Engineer: The target is a protein with a CMP/dCMP-type deaminase domain.

Target sequence: MKFDSLFMEKAIEEGCNGVAADDGGPFGAVVVNKDGLVVTAHNMVLKTNDPTAHAEVTAIRFASKKLGRFDLSDCTLYTSCYPCPMCLGAILWAGIKNVYYAGTSIDAENAGFGDQIYHDFLKNPEKGTLTKLNKVEIDNRLKPFETWKVHDNKKLY

Starting binder, a 65-residue minibinder: GRSRRRVIDGYDVEVYVNDDDRVYVFQRKANTTDPEIGLRVEVDEDPLGDEYVDYLRELVEEASQ

Modelled complex:
């Protein structure tokens, strides 16, 4: 779908509304599908105590719920600011192929929401110190995958 | 774009006409910050006029389920 300034303006307004209500940081998002469904959302981290309740994640979850499906490949995302690594991952899992953003990660950093350290960590996680990924040896590690393989009603996503 | 906002049956409802004359109806439970839902609609008269109030009420009833 081509860029429509309506949806970016809605994303920006929604971010402002979230701040005014003390719901979370200054971030809004809009998901629009090709059939005309639109979802607007904002950061809800403070309201919910959910550290993953970013504007993009919230919009994706609500859009998936309204559409009754996990595949959002017919959708376009408008976000008020460049997505953090978590939100980029959510966008990819949703199958969203077109994203418009307005604010930059530098704008977010200037407001106290810098995420460059997360982007840098993800380039080489085994050498980073923000978190430690520890592989363990356990004999039944493949059992969840074997359960999946023999399941009669599986759906890939 | 052009828009008009009203409250219908406890929902904030906004009718918006974009630069390509496509019409969207947005709705959110009044006095909340819940996610807002919009739908593209086809209208054959002035989309910002009062003649669509019964249609908007039907959309709100459907969204409240």
């Amino acid at each position: 779908m081509k860029f429509d300034s309506l949806f970016m303006e809605k994303a920006i307004e929604e971010g402002c509304n979230g701040v005014a209500a003390d719901d979370g940081g200054p971030f809004g998002a809009v998901v629009v599908n090709k059939d005309g469904l639109v979802v607007t959302a904002h950061n809800m981290v403070l309201k919910t105590n959910d550290p993953t309740a970013h504007a993009e994640v919230t919009a994706i979850r609500f859009a998936s719920k309204k559409l009754g499906r996990f595949d959002l490949s017919d959708c376009t995302l408008y976000t008020s600011c460049y997505p953090c690594p978590m939100c980029l991952g959510a966008i990819l899992w949703a199958g969203i192929k077109n994203v418009y953003y307005a604010g930059t990660s530098i704008d977010a950093e200037n407001a106290g929401f810098g995420d460059q350290i997360y982007h840098d960590f993800l380039k080489n996680p085994e050498k980073g110190t923000l978190t430690k990924l520890n592989k363990v040896e356990i004999d039944n590690r493949l059992k969840p995958f074997e359960t999946w393989k023999v399941h009669d009603n599986k759906k890939l996503y | 774009g052009r828009s008009r906002r009203r409250v219908i049956d406890g929902y904030d409802v906004e009718v918006y006409v974009n630069d390509d004359d496509r019409v969207y109806v947005f709705q959110r439970k009044a006095n909340t910050t819940d996610p807002e839902i919009g739908l593209r609609v086809e209208v054959d008269e002035d989309p910002l006029g009062d003649e669509y109030v019964d249609y908007l009420r039907e959309l709100v009833e459907e969204a409240s389920q």

What does the site look like?

Analyst: The target offers an exposed strand, Gly36 to His42, beside a helix bearing Leu6, Phe7, Lys10, Glu13 and Glu14. The binder's fourth strand pairs with that strand, while its sheet covers the helix. All structures and outcomes here are computed, not measured.

Engineer: Would the binder bind better or worse after N18S+Y24L+F26L?

Analyst: Worse, by prediction. Binder Ser18 loses the hydrogen bond to target Asp4, Leu24 gives up target Phe7 and Val38, and Leu26 leaves target Leu6. The pose shifts, perhaps because leucines cover this hydrophobic patch less fully than rings. The starting design remains the incumbent, our running best.

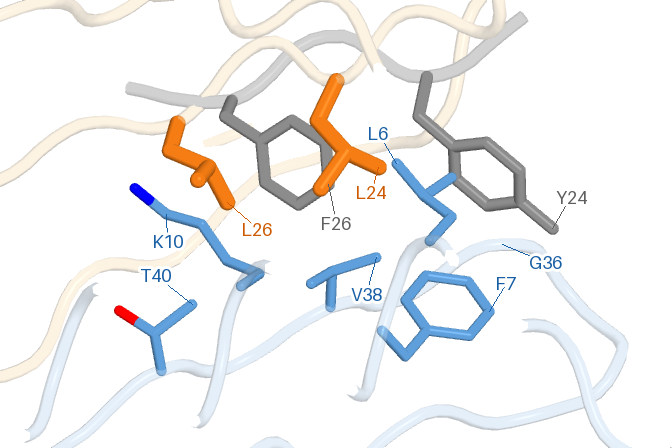
Y24L+F26L near target Leu6, Phe7, Lys10 and Val38, with old side chains gray, new ones orange and target residues blue. The close-ups each come from a single predicted structure, whose polar contacts are dashed; the description keeps to bonds found in a majority of the models.

Engineer: Can you tell me how binding shifts, if at all, with N18H+F26E?

Analyst: It is predicted to shift sharply downward, leaving no reliable pose. Binder Phe26 lies against target Leu6, Lys10 and Val38, where burying a carboxylate is probably costly, though replacing Asn18 may also contribute.

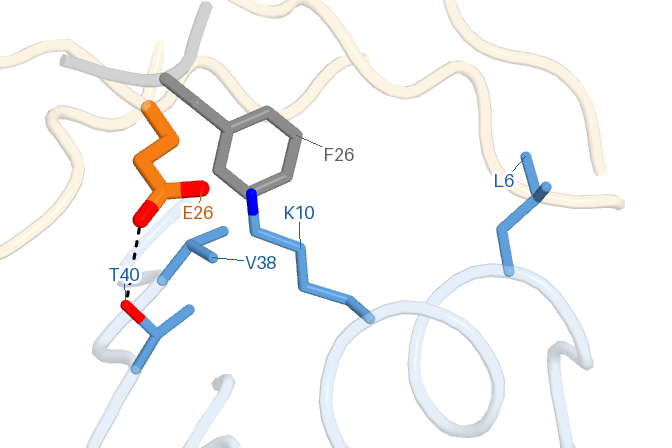
F26E beside target Leu6, Lys10 and Val38.

Engineer: Is binding worse or better with D19P+R28H+R40Y?

Analyst: Much worse, as modelled, with no dependable placement. In the incumbent, binder Arg28 forms a salt bridge with target Glu14, Arg40 bonds to the target backbone at Lys34 and Gly36, and loop residue Asp19 grazes target Ser5. Histidine probably cannot sustain that bridge, but no replacement is isolated.

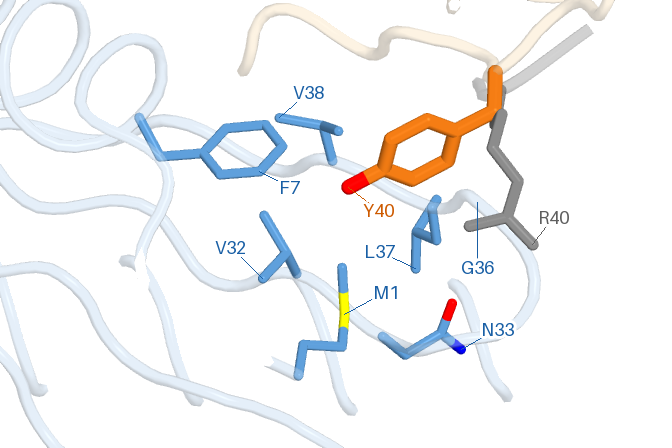
R40Y near target Gly36, Leu37 and Val38.

Engineer: Would it bind better or worse after R5M+E36L+I37A?

Analyst: Far worse, the prediction says, and the pose is uncertain. This mutant removes the charges pairing binder Arg5 with target Glu13 and binder Glu36 with target Lys10. It also trims Ile37, which rests on target Phe62 and Lys66. Any of these could matter.

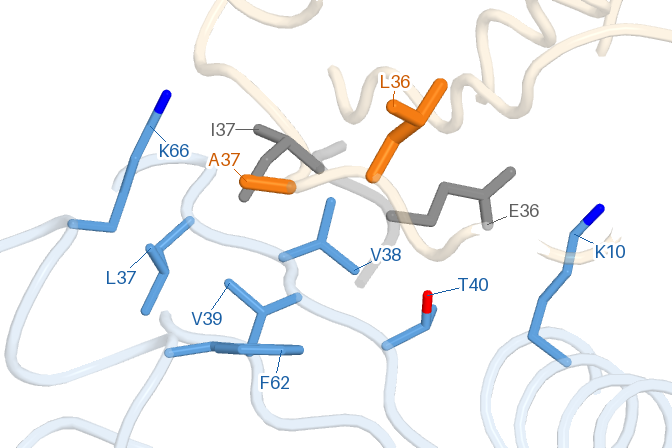
E36L+I37A near target Lys10, Thr40, Phe62 and Lys66.

Engineer: How does binding shift, if at all, with E36I+G38A?

Analyst: Steeply downward in the prediction, with no trustworthy pose. Both replacements sit in the pairing strand, where binder Glu36 and Gly38 make backbone hydrogen bonds with target Thr40 and Val38. Added bulk might disturb the pairing, but neither can be blamed individually.

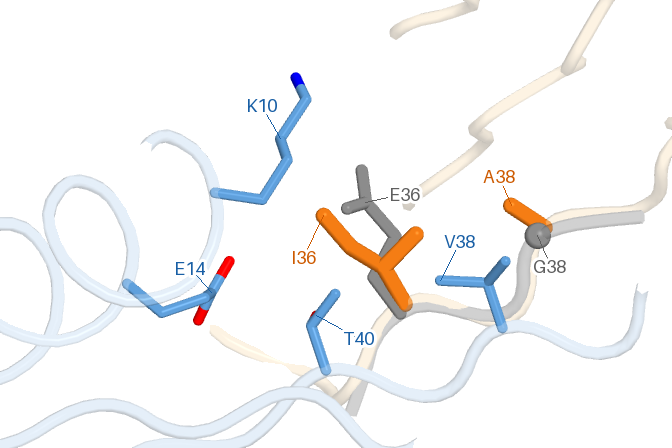
E36I+G38A opposite target Val38 and Thr40.

Engineer: Is binding worse or better with G38A+L39Q+A63Y?

Analyst: Neither; it is expected to be similar, so the incumbent stays. Binder Ala38 keeps its backbone pairing and adds packing against target Val38, so a methyl can fit here. Gln39 loses leucine's contact with target Leu37, and the helix's Tyr63 only brushes target Lys66. Gains and losses may cancel.

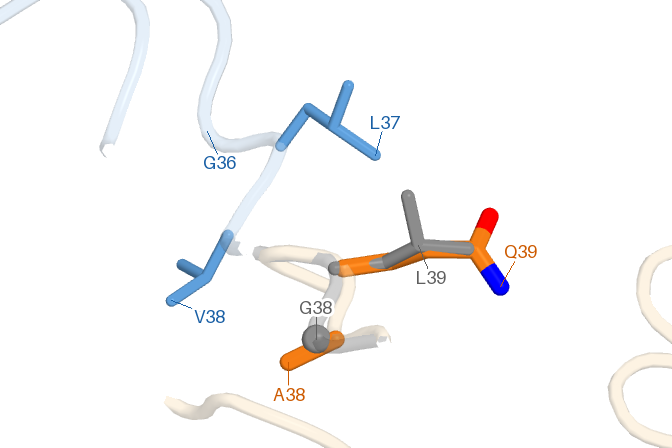
G38A+L39Q beside target Gly36, Leu37 and Val38.

Engineer: Would it bind better or worse after Y16H+Y24L?

Analyst: Much worse, by prediction, with no credible pose. Both binder tyrosines touch target Leu6, and Tyr24 also covers target Phe7 and Val38. Leu24 has now appeared in two losing mutants, which suggests the ring matters without proving it.

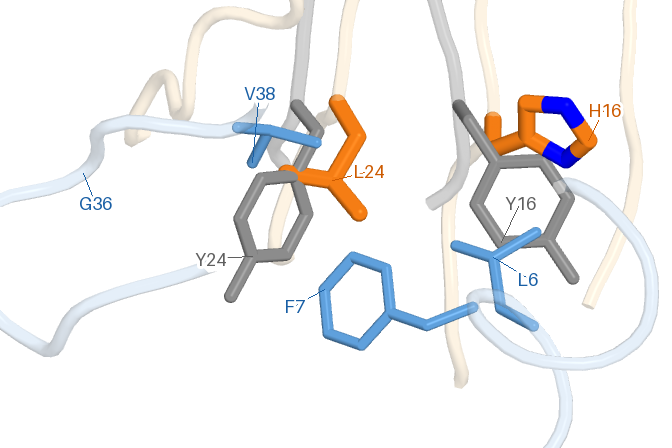
Y16H+Y24L near target Leu6, Phe7 and Val38.

Engineer: How does binding shift with Y16H+Y24R+P35M?

Analyst: Far downward, as computed, and no convincing complex emerges. Binder Arg24 would bring charge onto the hydrophobic patch, while Met35 replaces a rigid loop proline resting on target Phe62. His16 recurs too, so the cause is ambiguous.

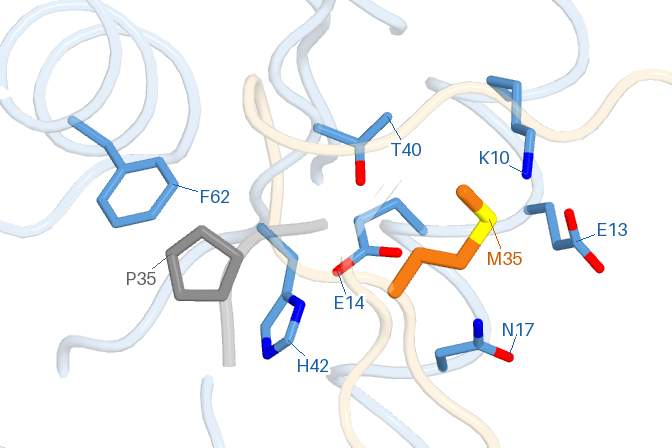
P35M, with the mutant overlaid on the incumbent's pose, near target Thr40, His42 and Phe62.

Engineer: Is binding worse or better with Y16A+E36I?

Analyst: Predicted to be much better, making this the new incumbent. Binder Ala16 still touches target Leu6, and Asn18 now nestles against target Asp4 and Leu6, possibly using the freed space. Ile36 gives up the salt bridge to target Lys10 but keeps backbone pairing and packing with target Thr40. Isoleucine's branched side chain suits strands, yet it failed alongside G38A, so context matters and the credit belongs to the pair.

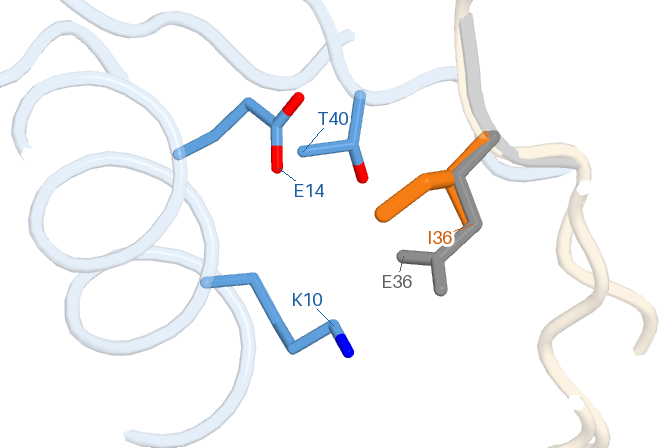
E36I near target Lys10, Glu14 and Thr40.

Engineer: Would that design bind better or worse after K29P+T33S+L39Y?

Analyst: Better, by prediction, and all three carry forward. In the binder's loop, Ser33 keeps the hydrogen bond to target Asp23, loses one to Lys47, and rests against target Met44 and Lys47 instead of Asp23 and His42. Tyr39 lies on target Leu37 as leucine did, and position 29 stays out of steady contact. The smaller serine may seat the loop better.

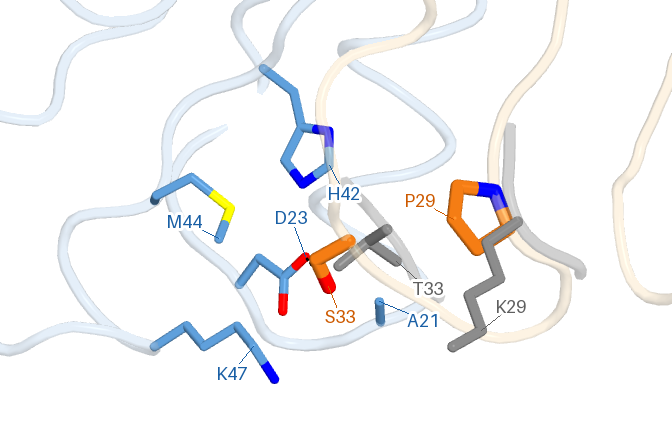
T33S+K29P near target Asp23, His42, Met44 and Lys47.

Engineer: How does binding shift with E14K+F26Y?

Analyst: Strongly downward, as modelled. Binder Glu14 pairs with target Lys10; lysine forfeits that bridge and only skims target Glu13. Tyr26 keeps target Lys10 and Val38 but loses Leu6, as does binder Ala16. The reversed charge or the added hydroxyl could be responsible.

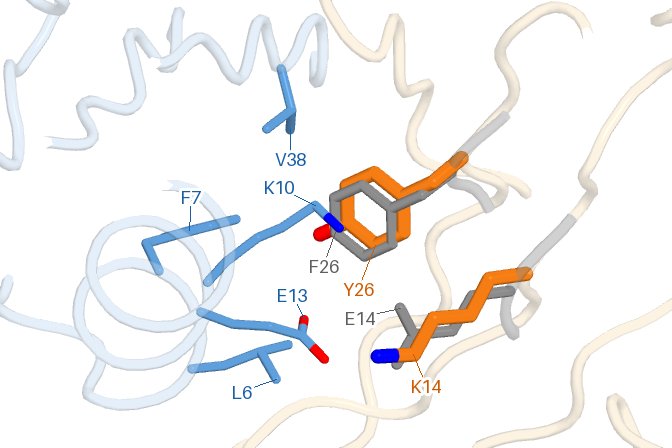
F26Y+E14K near target Leu6, Lys10, Glu13 and Val38.

Engineer: Is binding worse or better with R5K+F26V?

Analyst: Far worse, the prediction says. Binder Lys5 drops the bridge to target Glu13, and Val26 makes no lasting contact, probably being too short to reach target Leu6, Lys10 and Val38. Binder Asp19 also leaves target Asp4.

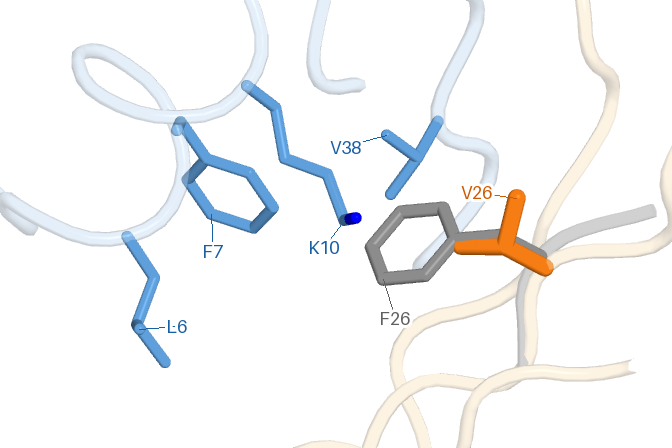
F26V facing target Leu6, Phe7, Lys10 and Val38.

Engineer: Would it bind better or worse after A30V+Y55E+E62R?

Analyst: Better, as computed, so this becomes the incumbent. Binder position 30 is in a loop, and 55 and 62 are in its helix. None steadily touches the target before or after, so contacts don't explain the gain.

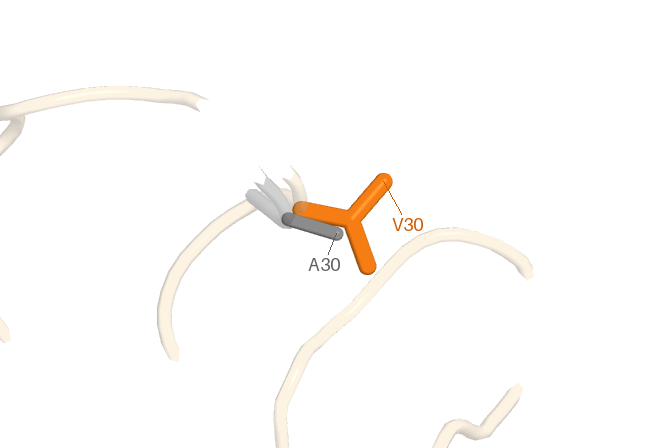
A30V, with no target residue near enough to draw.

Engineer: How does binding shift with R5K+R40M?

Analyst: It isn't expected to shift appreciably, and the incumbent stands. Binder Lys5 keeps the bridge to target Glu13 here, which points toward Val26 as the earlier problem, although the background differs. Met40 loses arginine's bond to the backbone of target Asp35 but still pairs with target Gly36, suggesting the main chain matters most there.

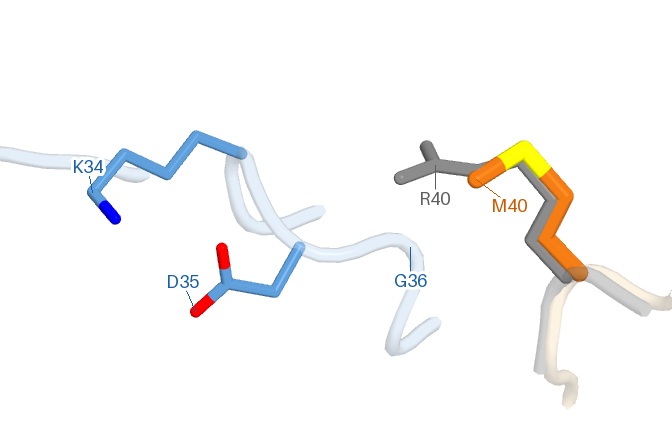
R40M beside target Lys34, Asp35 and Gly36.

Engineer: Is binding worse or better with P35A+I36D?

Analyst: Much worse, by prediction. Binder Asp36 regains a bridge to target Lys10 but sits close to the like-charged target Glu14, and aspartate suits strands poorly. Ala35 still touches target Phe62, yet binder Ser33 loses target Met44 and Lys47, perhaps because the loop loosens without proline.

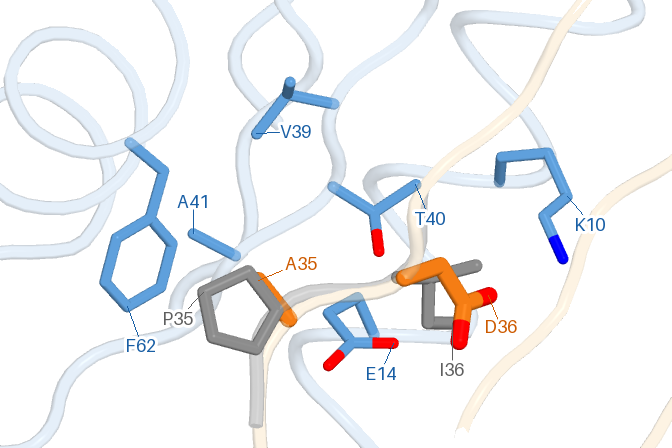
I36D+P35A near target Lys10, Glu14, Thr40 and Phe62.

Engineer: Would it bind better or worse after E14W+I37Y?

Analyst: Far worse, as modelled. Binder Trp14 trades the salt bridge for a glancing touch on target Lys10. Tyr37 keeps target Lys66 and adds Val39, but binder Arg5 loses its bridge to target Glu13. Both mutants lacking Glu14 fare badly, suggesting its charge matters, though each carries another replacement.

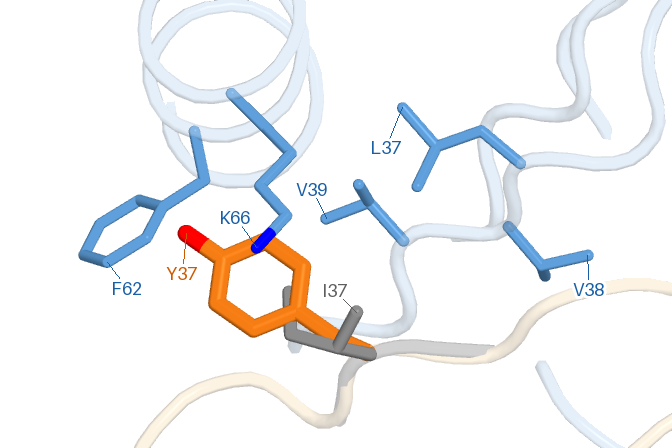
I37Y near target Val39, Phe62 and Lys66.

Engineer: Which design comes out best, and what does this target want?

Analyst: The incumbent carrying Y16A+K29P+A30V+T33S+E36I+L39Y+Y55E+E62R, predicted to bind far better than the start.

Final binder: GRSRRRVIDGYDVEVAVNDDDRVYVFQRPVNTSDPIIGYRVEVDEDPLGDEYVDELRELVERASQ

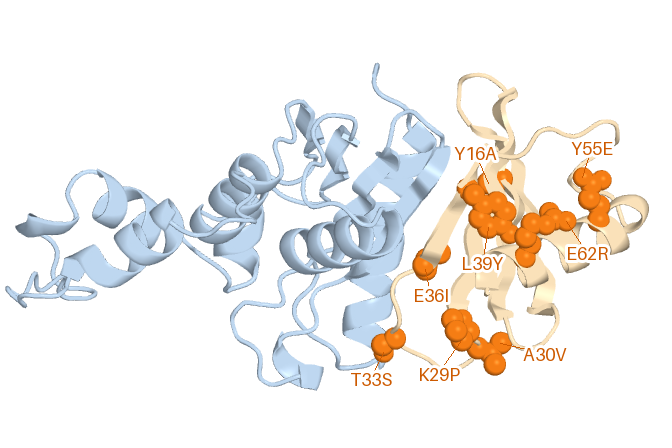
The whole final complex, with the target pale blue, the binder pale orange and side chains differing from the start as orange spheres.

Analyst: The predictions favor a binder strand whose positions 36, 38 and 40 pair with target Thr40, Val38 and Gly36. They prefer Ile36 together with small Ala16, and can tolerate Ala38 or Met40. Binder Tyr24 and Phe26 should cover the patch around target Leu6 and Val38, with Pro35 on target Phe62 and Ile37 on target Lys66.

Around that core, they favor a positive residue at binder position 5 for target Glu13, Glu14 for target Lys10, Arg28 for target Glu14, and small polar Asn18 and Ser33 for target Asp4 and Asp23. They argue against shrinking or charging the aromatic pair, removing the binder's Glu14, or combining Asp36 with the loss of Pro35. Since replacements always come in groups, each single-residue preference remains an inference.